A nanobody on the helical face of a NIPSNAP domain protein

The target is a NIPSNAP domain-containing protein from Gammaproteobacteria, and the sequence used here may be one domain of a longer chain. The binder is a nanobody, a single antibody domain that recognizes its partner mainly through three loops, CDR1, CDR2 and CDR3. Both chains are numbered sequentially from their first residue, not by an antibody scheme. The structures are computed, and every effect reported here rests on how a structure prediction model rates the interface, not on a measurement.

Target sequence: MIFQLRQYDIHPGKMLAWIEVFETHIRPLHQRLGMTIHGAWQALDTNTFIWIRGFETEAAIDVLEAAYFGSPERKALGDLPQQLIEKMTITRLTDYDPPSTIS

Starting nanobody sequence: QVQLQESGGGLVQAGGSLRLSCAASRSLSSKAILNWYRQPPGMQRELVATIIGGSVTEYADSVKGRFTISRDRARNTVYLQMNSLKPEDTGVYYCNALEVDEAGFRSEDYWGQGTQVTVSS

The two are predicted to dock like this:
Amino acid sequence: MIFQLRQYDIHPGKMLAWIEVFETHIRPLHQRLGMTIHGAWQALDTNTFIWIRGFETEAAIDVLEAAYFGSPERKALGDLPQQLIEKMTITRLTDYDPPSTIS
Amino acid sequence: QVQLQESGGGLVQAGGSLRLSCAASRSLSSKAILNWYRQPPGMQRELVATIIGGSVTEYADSVKGRFTISRDRARNTVYLQMNSLKPEDTGVYYCNALEVDEAGFRSEDYWGQGTQVTVSS
Repeated sequence: MIFQLRQYDIHPGKMLAWIEVFETHIRPLHQRLGMTIHGAWQALDTNTFIWIRGFETEAAIDVLEAAYFGSPERKALGDLPQQLIEKMTITRLTDYDPPSTIS
Repeated sequence: QVQLQESGGGLVQAGGSLRLSCAASRSLSSKAILNWYRQPPGMQRELVATIIGGSVTEYADSVKGRFTISRDRARNTVYLQMNSLKPEDTGVYYCNALEVDEAGFRSEDYWGQGTQVTVSS
């Protein structure tokens, strides 16, 4: 499994609009295309939205992103996500294998 | 902005071969999706071949085993090798690139102007 921790700094006053876009359009489209969302959160102390999506393999990322960005649903959103998001940070994650990782 | 320029079209006898080229005006991201479409006379544009991430390929059933898509990243060029051509392969062939940024956050869609392929019986 490969995970992407996606951290979005949202423009001031735009968090509710972003959450509506995410829950109405982005999450359902990801799920319909077979991309797993492992969680989504609003930060307590900053205007930041954090979510995690997972993929079986590196090759699956490319194929599923092609389906996502090629879809009529994502094309219909246009630049709306970009208008709401000020800054984006992505951290790539994978499972670790304890106890060999610990020792 | 990216400009896509197709070449290699022309008139060919049935059973013949052509190789189409599509040159991009700059390097495209490693995540780019490169497509060949065709538009037969009087019909809608249809997808023919796709190469994703430089390695995963998919083809329309009507061209499987006859057409091969490939990408030369060093030359910023995508190719369509067309073998065993049939009159039904006649149409305008379009190169298309959907460039997804490295973050998987935004995309840009680019089209060439097309190149005519005519297969005579």

The site on the target combines a helical surface, including A59, D62, V63, E65, A66, F69 and K75, with strand residues such as R6 and M88 and the nearby P81, Q82 and I85. It therefore offers greasy patches, acids and bases side by side. In the starting design, K31 of CDR1 forms salt bridges with target D62 and E65, while I33 packs on A66. In CDR2, I52 rests on D62 and A66. CDR3 does the most: L98, V100 and S107 surround target F69, the backbones of A103 and G104 hydrogen-bond to R6, F105 fills a pocket of P81, Q82, I85 and M88, R106 lies on Q82, and D109 pairs with K75. This design is the first reference.

The first variant carries K31Y in CDR1. Its computed binding goes down sharply, so the reference stands. K31 is a positive side chain between two target acids, D62 and E65. Tyrosine has no charge to offer them, which probably contributes to the loss; the model no longer places the binder with confidence.

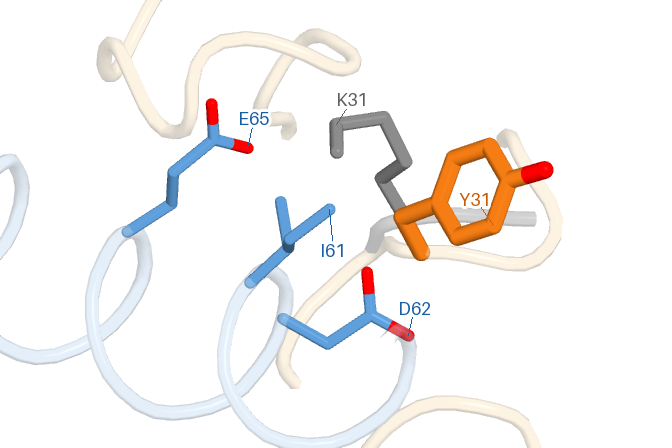
K31Y beside target I61, D62 and E65, modelled on the earlier pose, with the old side chain gray, the new one orange and the target's residues blue. The close-ups each come from a single predicted structure, whose polar contacts are dashed; the text follows the consensus of the predictions, so the two can differ.

The next variant combines two CDR3 mutations, L98Q and G104R. It is expected to be a much weaker binder, and the reference is unchanged. L98 packs on target F69, where glutamine is more polar; G104 has no side chain and bonds to R6 through its backbone, where arginine adds bulk and a positive charge near a basic residue. Either change could hurt, and the pair cannot be separated.

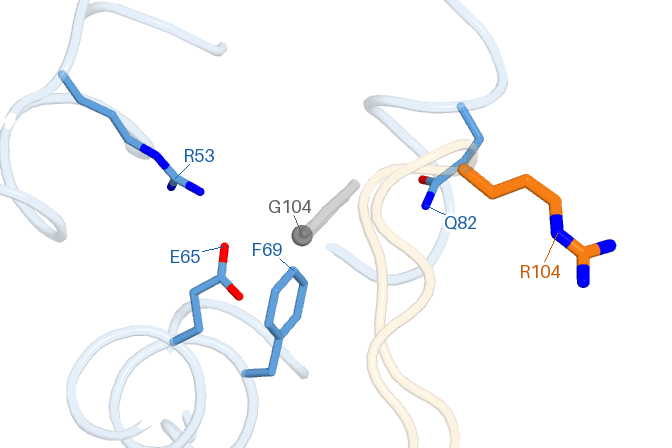
G104R, modelled on the earlier pose, with target R53, E65, F69 and Q82.

I33V, in CDR1, comes next on its own. Predicted affinity rises, and the valine is carried into the new reference. Both side chains pack on target A66, so the contacts alone do not account for the gain. Valine is one carbon smaller, and a slightly easier fit against the helix is a possible reason.

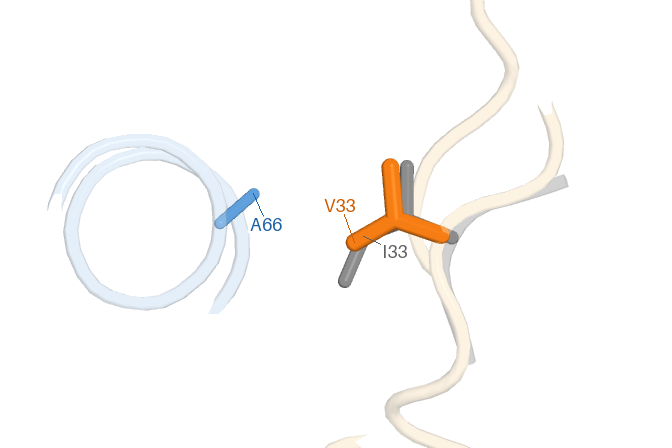
I33V against target A66.

In the following variant, V56P in CDR2 is paired with S107G in CDR3. It underperforms badly in silico and is set aside. V56 packs on target V63 and S107 on F69. Proline restricts the backbone of its loop, while glycine removes the serine side chain altogether; with no dependable arrangement predicted, the damage cannot be assigned to one or the other.

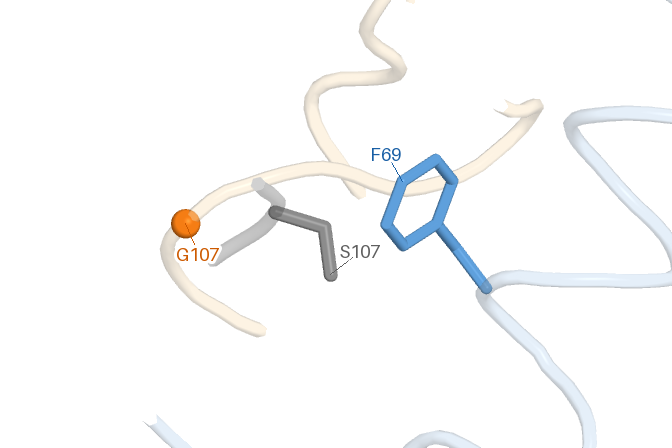
S107G, modelled on the earlier pose, with target F69.

S107L tests the same CDR3 position alone. The result is a large predicted loss, and the reference keeps its serine. Leucine is greasy and might seem suited to F69, yet the predicted interface becomes unreliable. The likely problem is size: serine is small, and there may be little room for a longer side chain here.

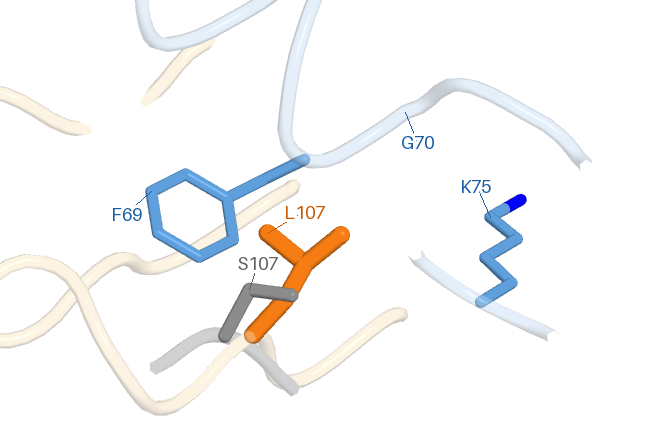
S107L near target F69, G70 and K75.

V100I and R106K, both in CDR3, are introduced together. This variant outperforms the reference in silico and replaces it. V100 packs on target F69; isoleucine, one carbon larger, still does so and also reaches E65. Lysine at 106 keeps both the positive charge and the contact with Q82. The added greasy contact at 100 is a plausible source of the gain, though the two mutations were not tested apart.

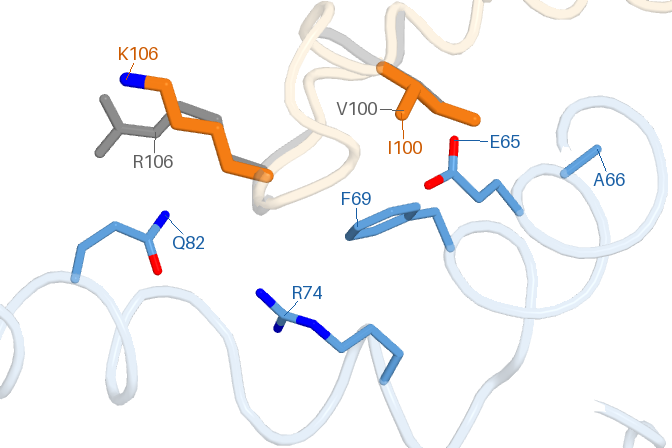
V100I and R106K with target E65, A66, F69, R74 and Q82.

Another CDR3 pair follows, F105L and D109I. Predicted affinity falls, though the binding pose survives, and neither mutation is kept. In the reference, F105 packs on target P81, Q82, I85 and M88, and its backbone hydrogen-bonds to R74. Leucine keeps the backbone bond but touches only Q82 and M88. Isoleucine at 109 gives up the salt bridge with K75 for a marginal contact. A103 gains packing on M88, which evidently does not make up for these losses.

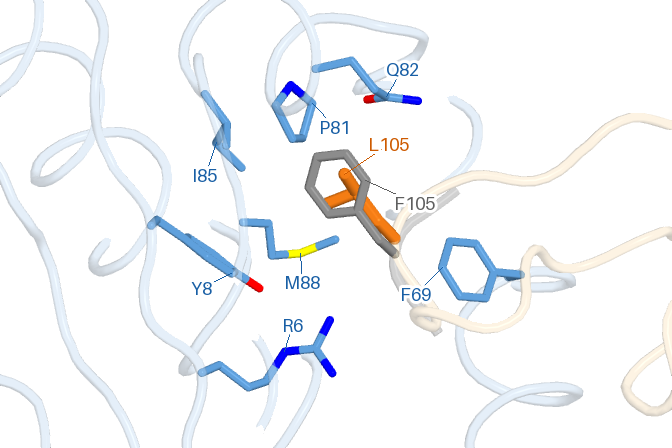
F105L with target R6, Y8, F69, P81, Q82, I85 and M88.

K31D and G104L are then combined, spanning CDR1 and CDR3. Computed binding drops steeply, and the reference remains. K31 now pairs with target E65 alone; aspartate reverses the charge and has only a glancing contact with D62, another acid. With leucine at 104, the backbone bond moves from R6 to Q82, A103 loses its own bond to R6, and F105 leaves P81 and Q82. Binder E102 gains salt bridges with R6 and R53 but also comes close to the like-charged E65. New salt bridges do not rescue this shifted arrangement.

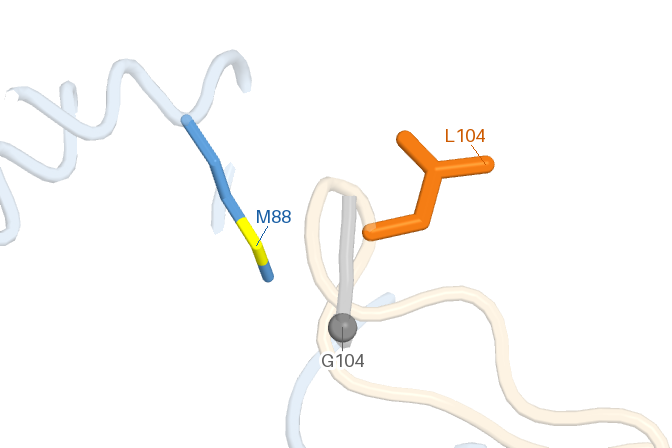
G104L near target M88, with the old binder laid onto the new pose.

S107M returns to the serine of CDR3. The variant is expected to be a far weaker binder, and serine stays. Methionine is flexible as well as greasy, but it too leaves the model without a trustworthy interface. As with leucine, extra length beside target F69 is the simplest explanation.

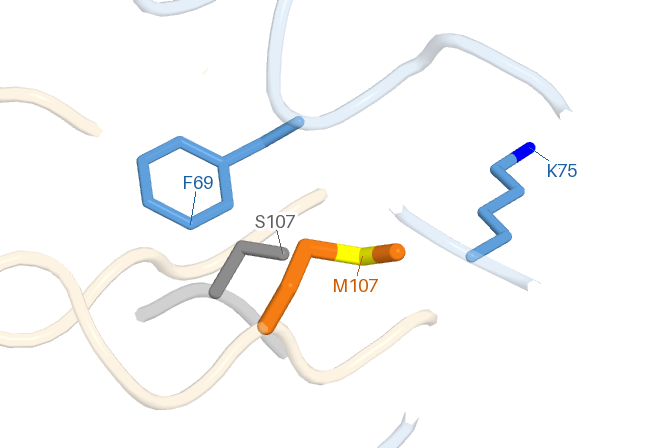
S107M near target F69 and K75.

K31G in CDR1 and I52S in CDR2 form the next double variant. It shows a large predicted loss and is not adopted. Glycine removes the positive partner of target E65, and serine is a smaller, more polar stand-in for the isoleucine that packs on D62 and A66. Both mutations strip contacts from the same helix, so either or both may be to blame.

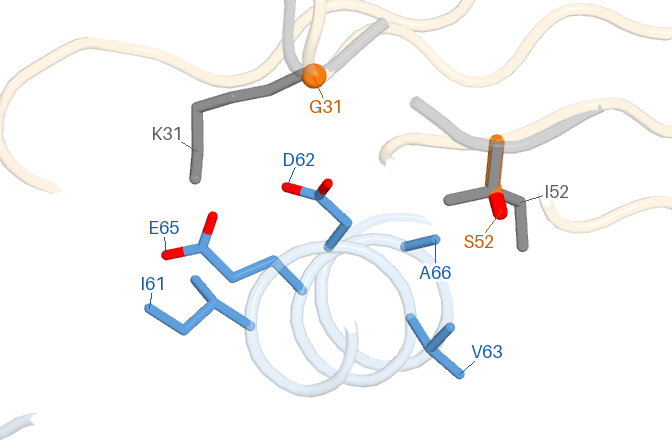
K31G and I52S, modelled on the earlier pose, with target I61, D62, V63, E65 and A66.

V33E, at the CDR1 position altered earlier, is joined by A103L in CDR3. The pair falls far below the reference in silico, which is retained. Valine packs on target A66, a poor neighbor for a charged glutamate. A103 bonds to R6 through its backbone, so leucine could in principle keep that bond, but its bulk may not fit. No confident interface is left to show which matters more.

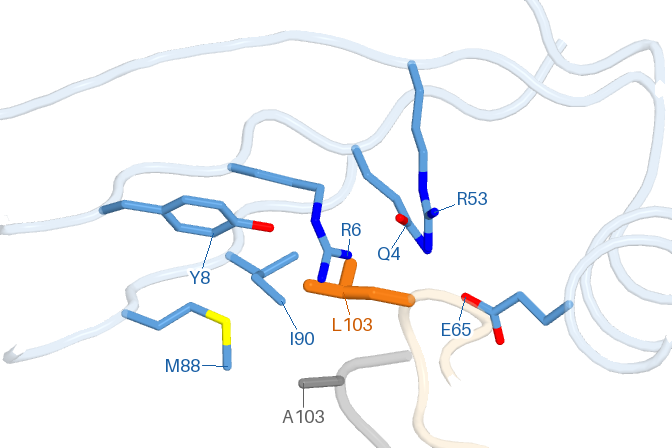
A103L, modelled on the earlier pose, with target Q4, R6, Y8, R53, E65, M88 and I90.

G104Y tests the CDR3 glycine by itself. Predicted affinity falls heavily, and glycine remains. The backbone at 104 now bonds to target Q82 instead of R6, A103 loses its bond to R6, and the salt bridge between K31 and E65 disappears. F105 leaves P81 for I26, while E102 bonds to R6 through its backbone and sits near the like-charged E65. A large side chain at 104 probably forces the loop out of place.

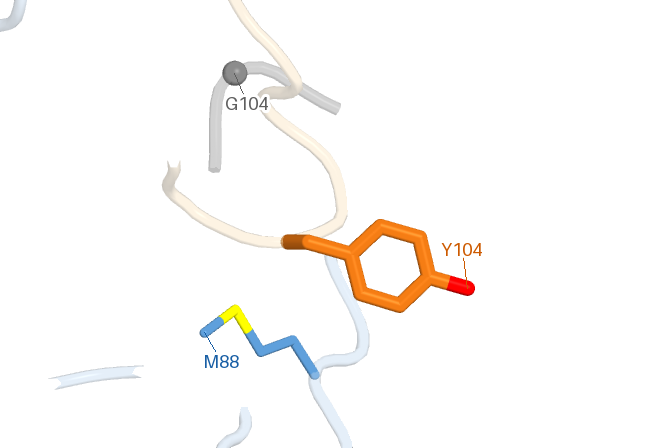
G104Y near target M88, with the old binder laid onto the new pose.

S107N and D109P, two positions apart in CDR3, are changed together. Computed binding is much reduced, and both original residues stay. Asparagine is larger than the serine that packs on target F69, and proline cannot supply the negative charge that D109 offers to K75. Both changes look unfavorable, but their shares are unknown.

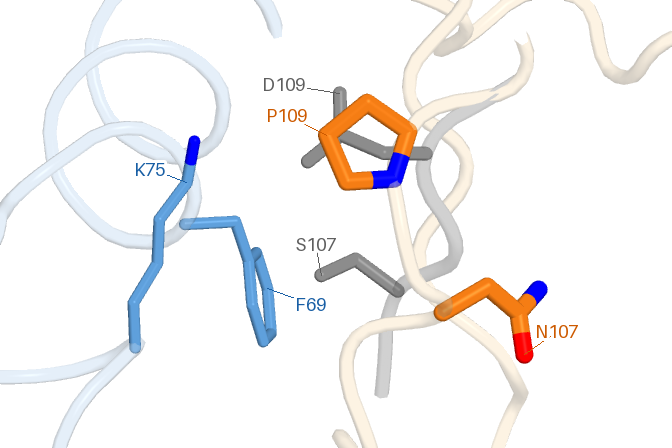
S107N and D109P, modelled on the earlier pose, with target F69 and K75.

S29T in CDR1 and V56I in CDR2 make up the next variant. It is expected to be a stronger binder, and it becomes the reference. Residue 29 has no steady contact with the target before or after. V56 packs on target V63, whereas isoleucine packs on both V63 and A59. That wider greasy contact may explain the gain, although a contribution from threonine is not ruled out.

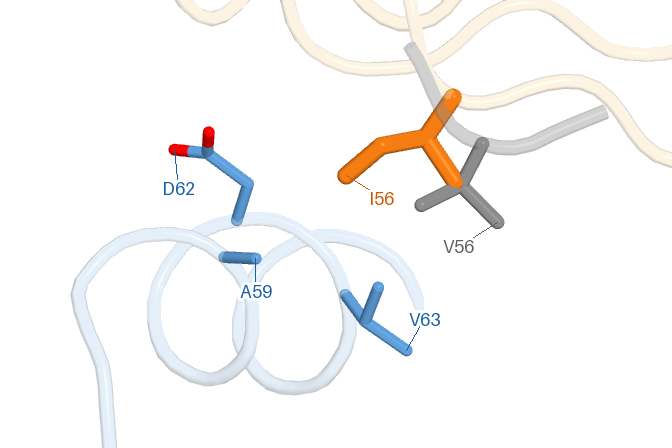
V56I with target A59, D62 and V63.

L98I and G104D, both in CDR3, follow. This variant underperforms by a wide margin in silico, so the reference holds. Isoleucine at 98 makes only slight contact with target F69 and G70. At 104 the backbone bond again passes from R6 to Q82, A103 loses its bond to R6, and E102 sits near E65. F105 trades P81 and Q82 for R6 and Y68. The whole loop has shifted, so the loss cannot be pinned on one mutation.

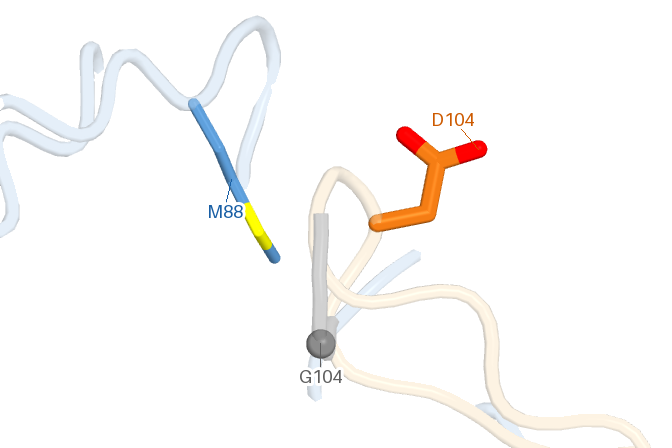
G104D near target M88, with the old binder laid onto the new pose.

I56L in CDR2 is now paired with F105L in CDR3. There is a predicted loss, clear but not drastic, and neither leucine is carried forward. L56 keeps its contact with target A59 but gives up V63. L105 keeps its backbone bond to R74 and its packing on Q82 and M88, but not on P81 or I85. The thinner greasy contact at both positions fits the decline.

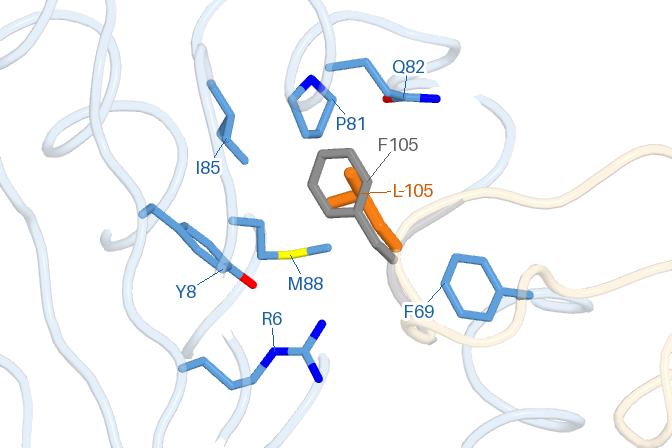
F105L with target R6, Y8, F69, P81, Q82, I85 and M88.

I100R and K106L exchange a greasy and a charged residue within CDR3. The variant is predicted to bind far more weakly, and the reference is kept. Arginine places a charge where isoleucine packs on target F69, and leucine gives up the positive charge of the lysine lying on Q82. The first change is the more obvious mismatch, but the model offers no reliable interface with which to check.

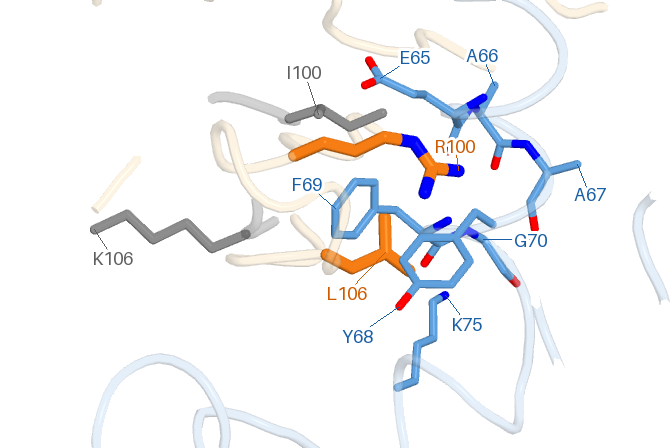
I100R and K106L, modelled on the earlier pose, with target E65, A66, A67, Y68, F69, G70 and K75.

The last variant joins A103E and F105I in CDR3. Its computed binding goes down sharply, and neither mutation is retained. E103 keeps the backbone bond to target R6, but its charged side chain now packs on the greasy M88 and I90. I105 keeps the backbone bond to R74 and touches M88, losing P81, Q82 and I85. A misplaced charge and a poorly filled pocket are both plausible causes.

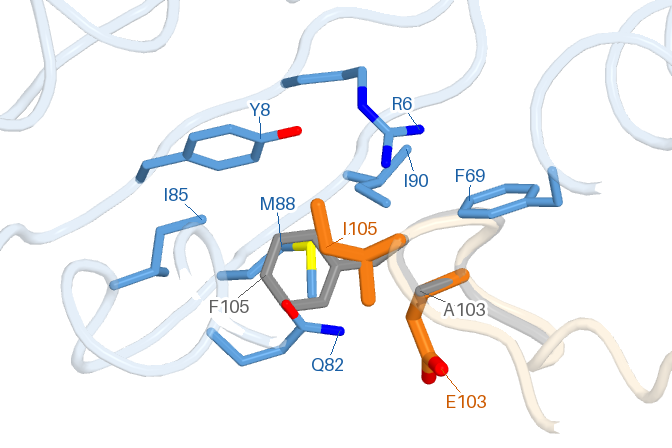
A103E and F105I with target R6, Y8, F69, Q82, I85, M88 and I90.

The overall best is therefore the reference that includes S29T and V56I. It differs from the starting nanobody by S29T, I33V, V56I, V100I and R106K, and its computed binding is far stronger.

Final nanobody sequence: QVQLQESGGGLVQAGGSLRLSCAASRSLTSKAVLNWYRQPPGMQRELVATIIGGSITEYADSVKGRFTISRDRARNTVYLQMNSLKPEDTGVYYCNALEIDEAGFKSEDYWGQGTQVTVSS

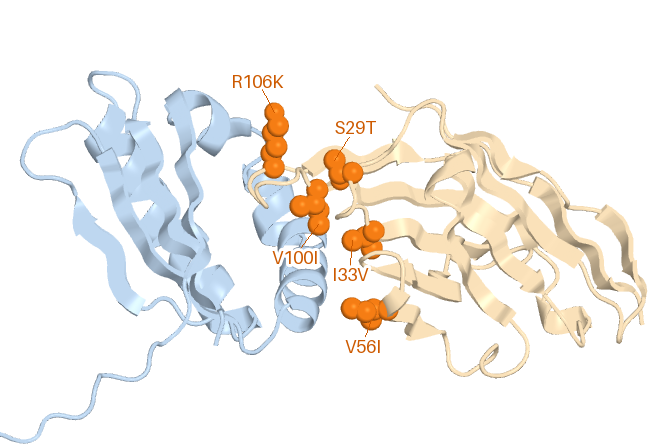
The whole final complex, with the target pale blue, the binder pale orange and the side chains that differ from the start shown as orange spheres.

What this target wants from a binder, as far as the predictions go, is a close match to its mixed surface. Position 31 favors a positive side chain facing the acids, especially E65; tyrosine alone brings a large loss, and aspartate and glycine do no better in combination. Against the helix, the predictions favor modest greasy side chains: valine at 33, isoleucine at 52 and 56, leucine at 98 and isoleucine at 100. Polar or charged replacements at 33, 52, 98 and 100 all accompany large losses, though always alongside a second mutation.

In CDR3, position 104 is best left as glycine. Tyrosine fails there alone, and arginine, leucine and aspartate fail in pairs; where a pose remains, the backbone bond to R6 is lost. Position 107 favors serine, since leucine and methionine each fail alone despite being greasy. Position 105 favors phenylalanine, whose broad ring covers the P81, Q82, I85 and M88 pocket better than leucine or isoleucine, although neither was tested by itself. A small residue at 103, a positive one at 106 and an acid at 109 facing K75 are also favored, with less certainty because their replacements were only tried in pairs. The main things to avoid are bulk at 104 and 107, lost or reversed charge at 31, and charge set against the greasy patches.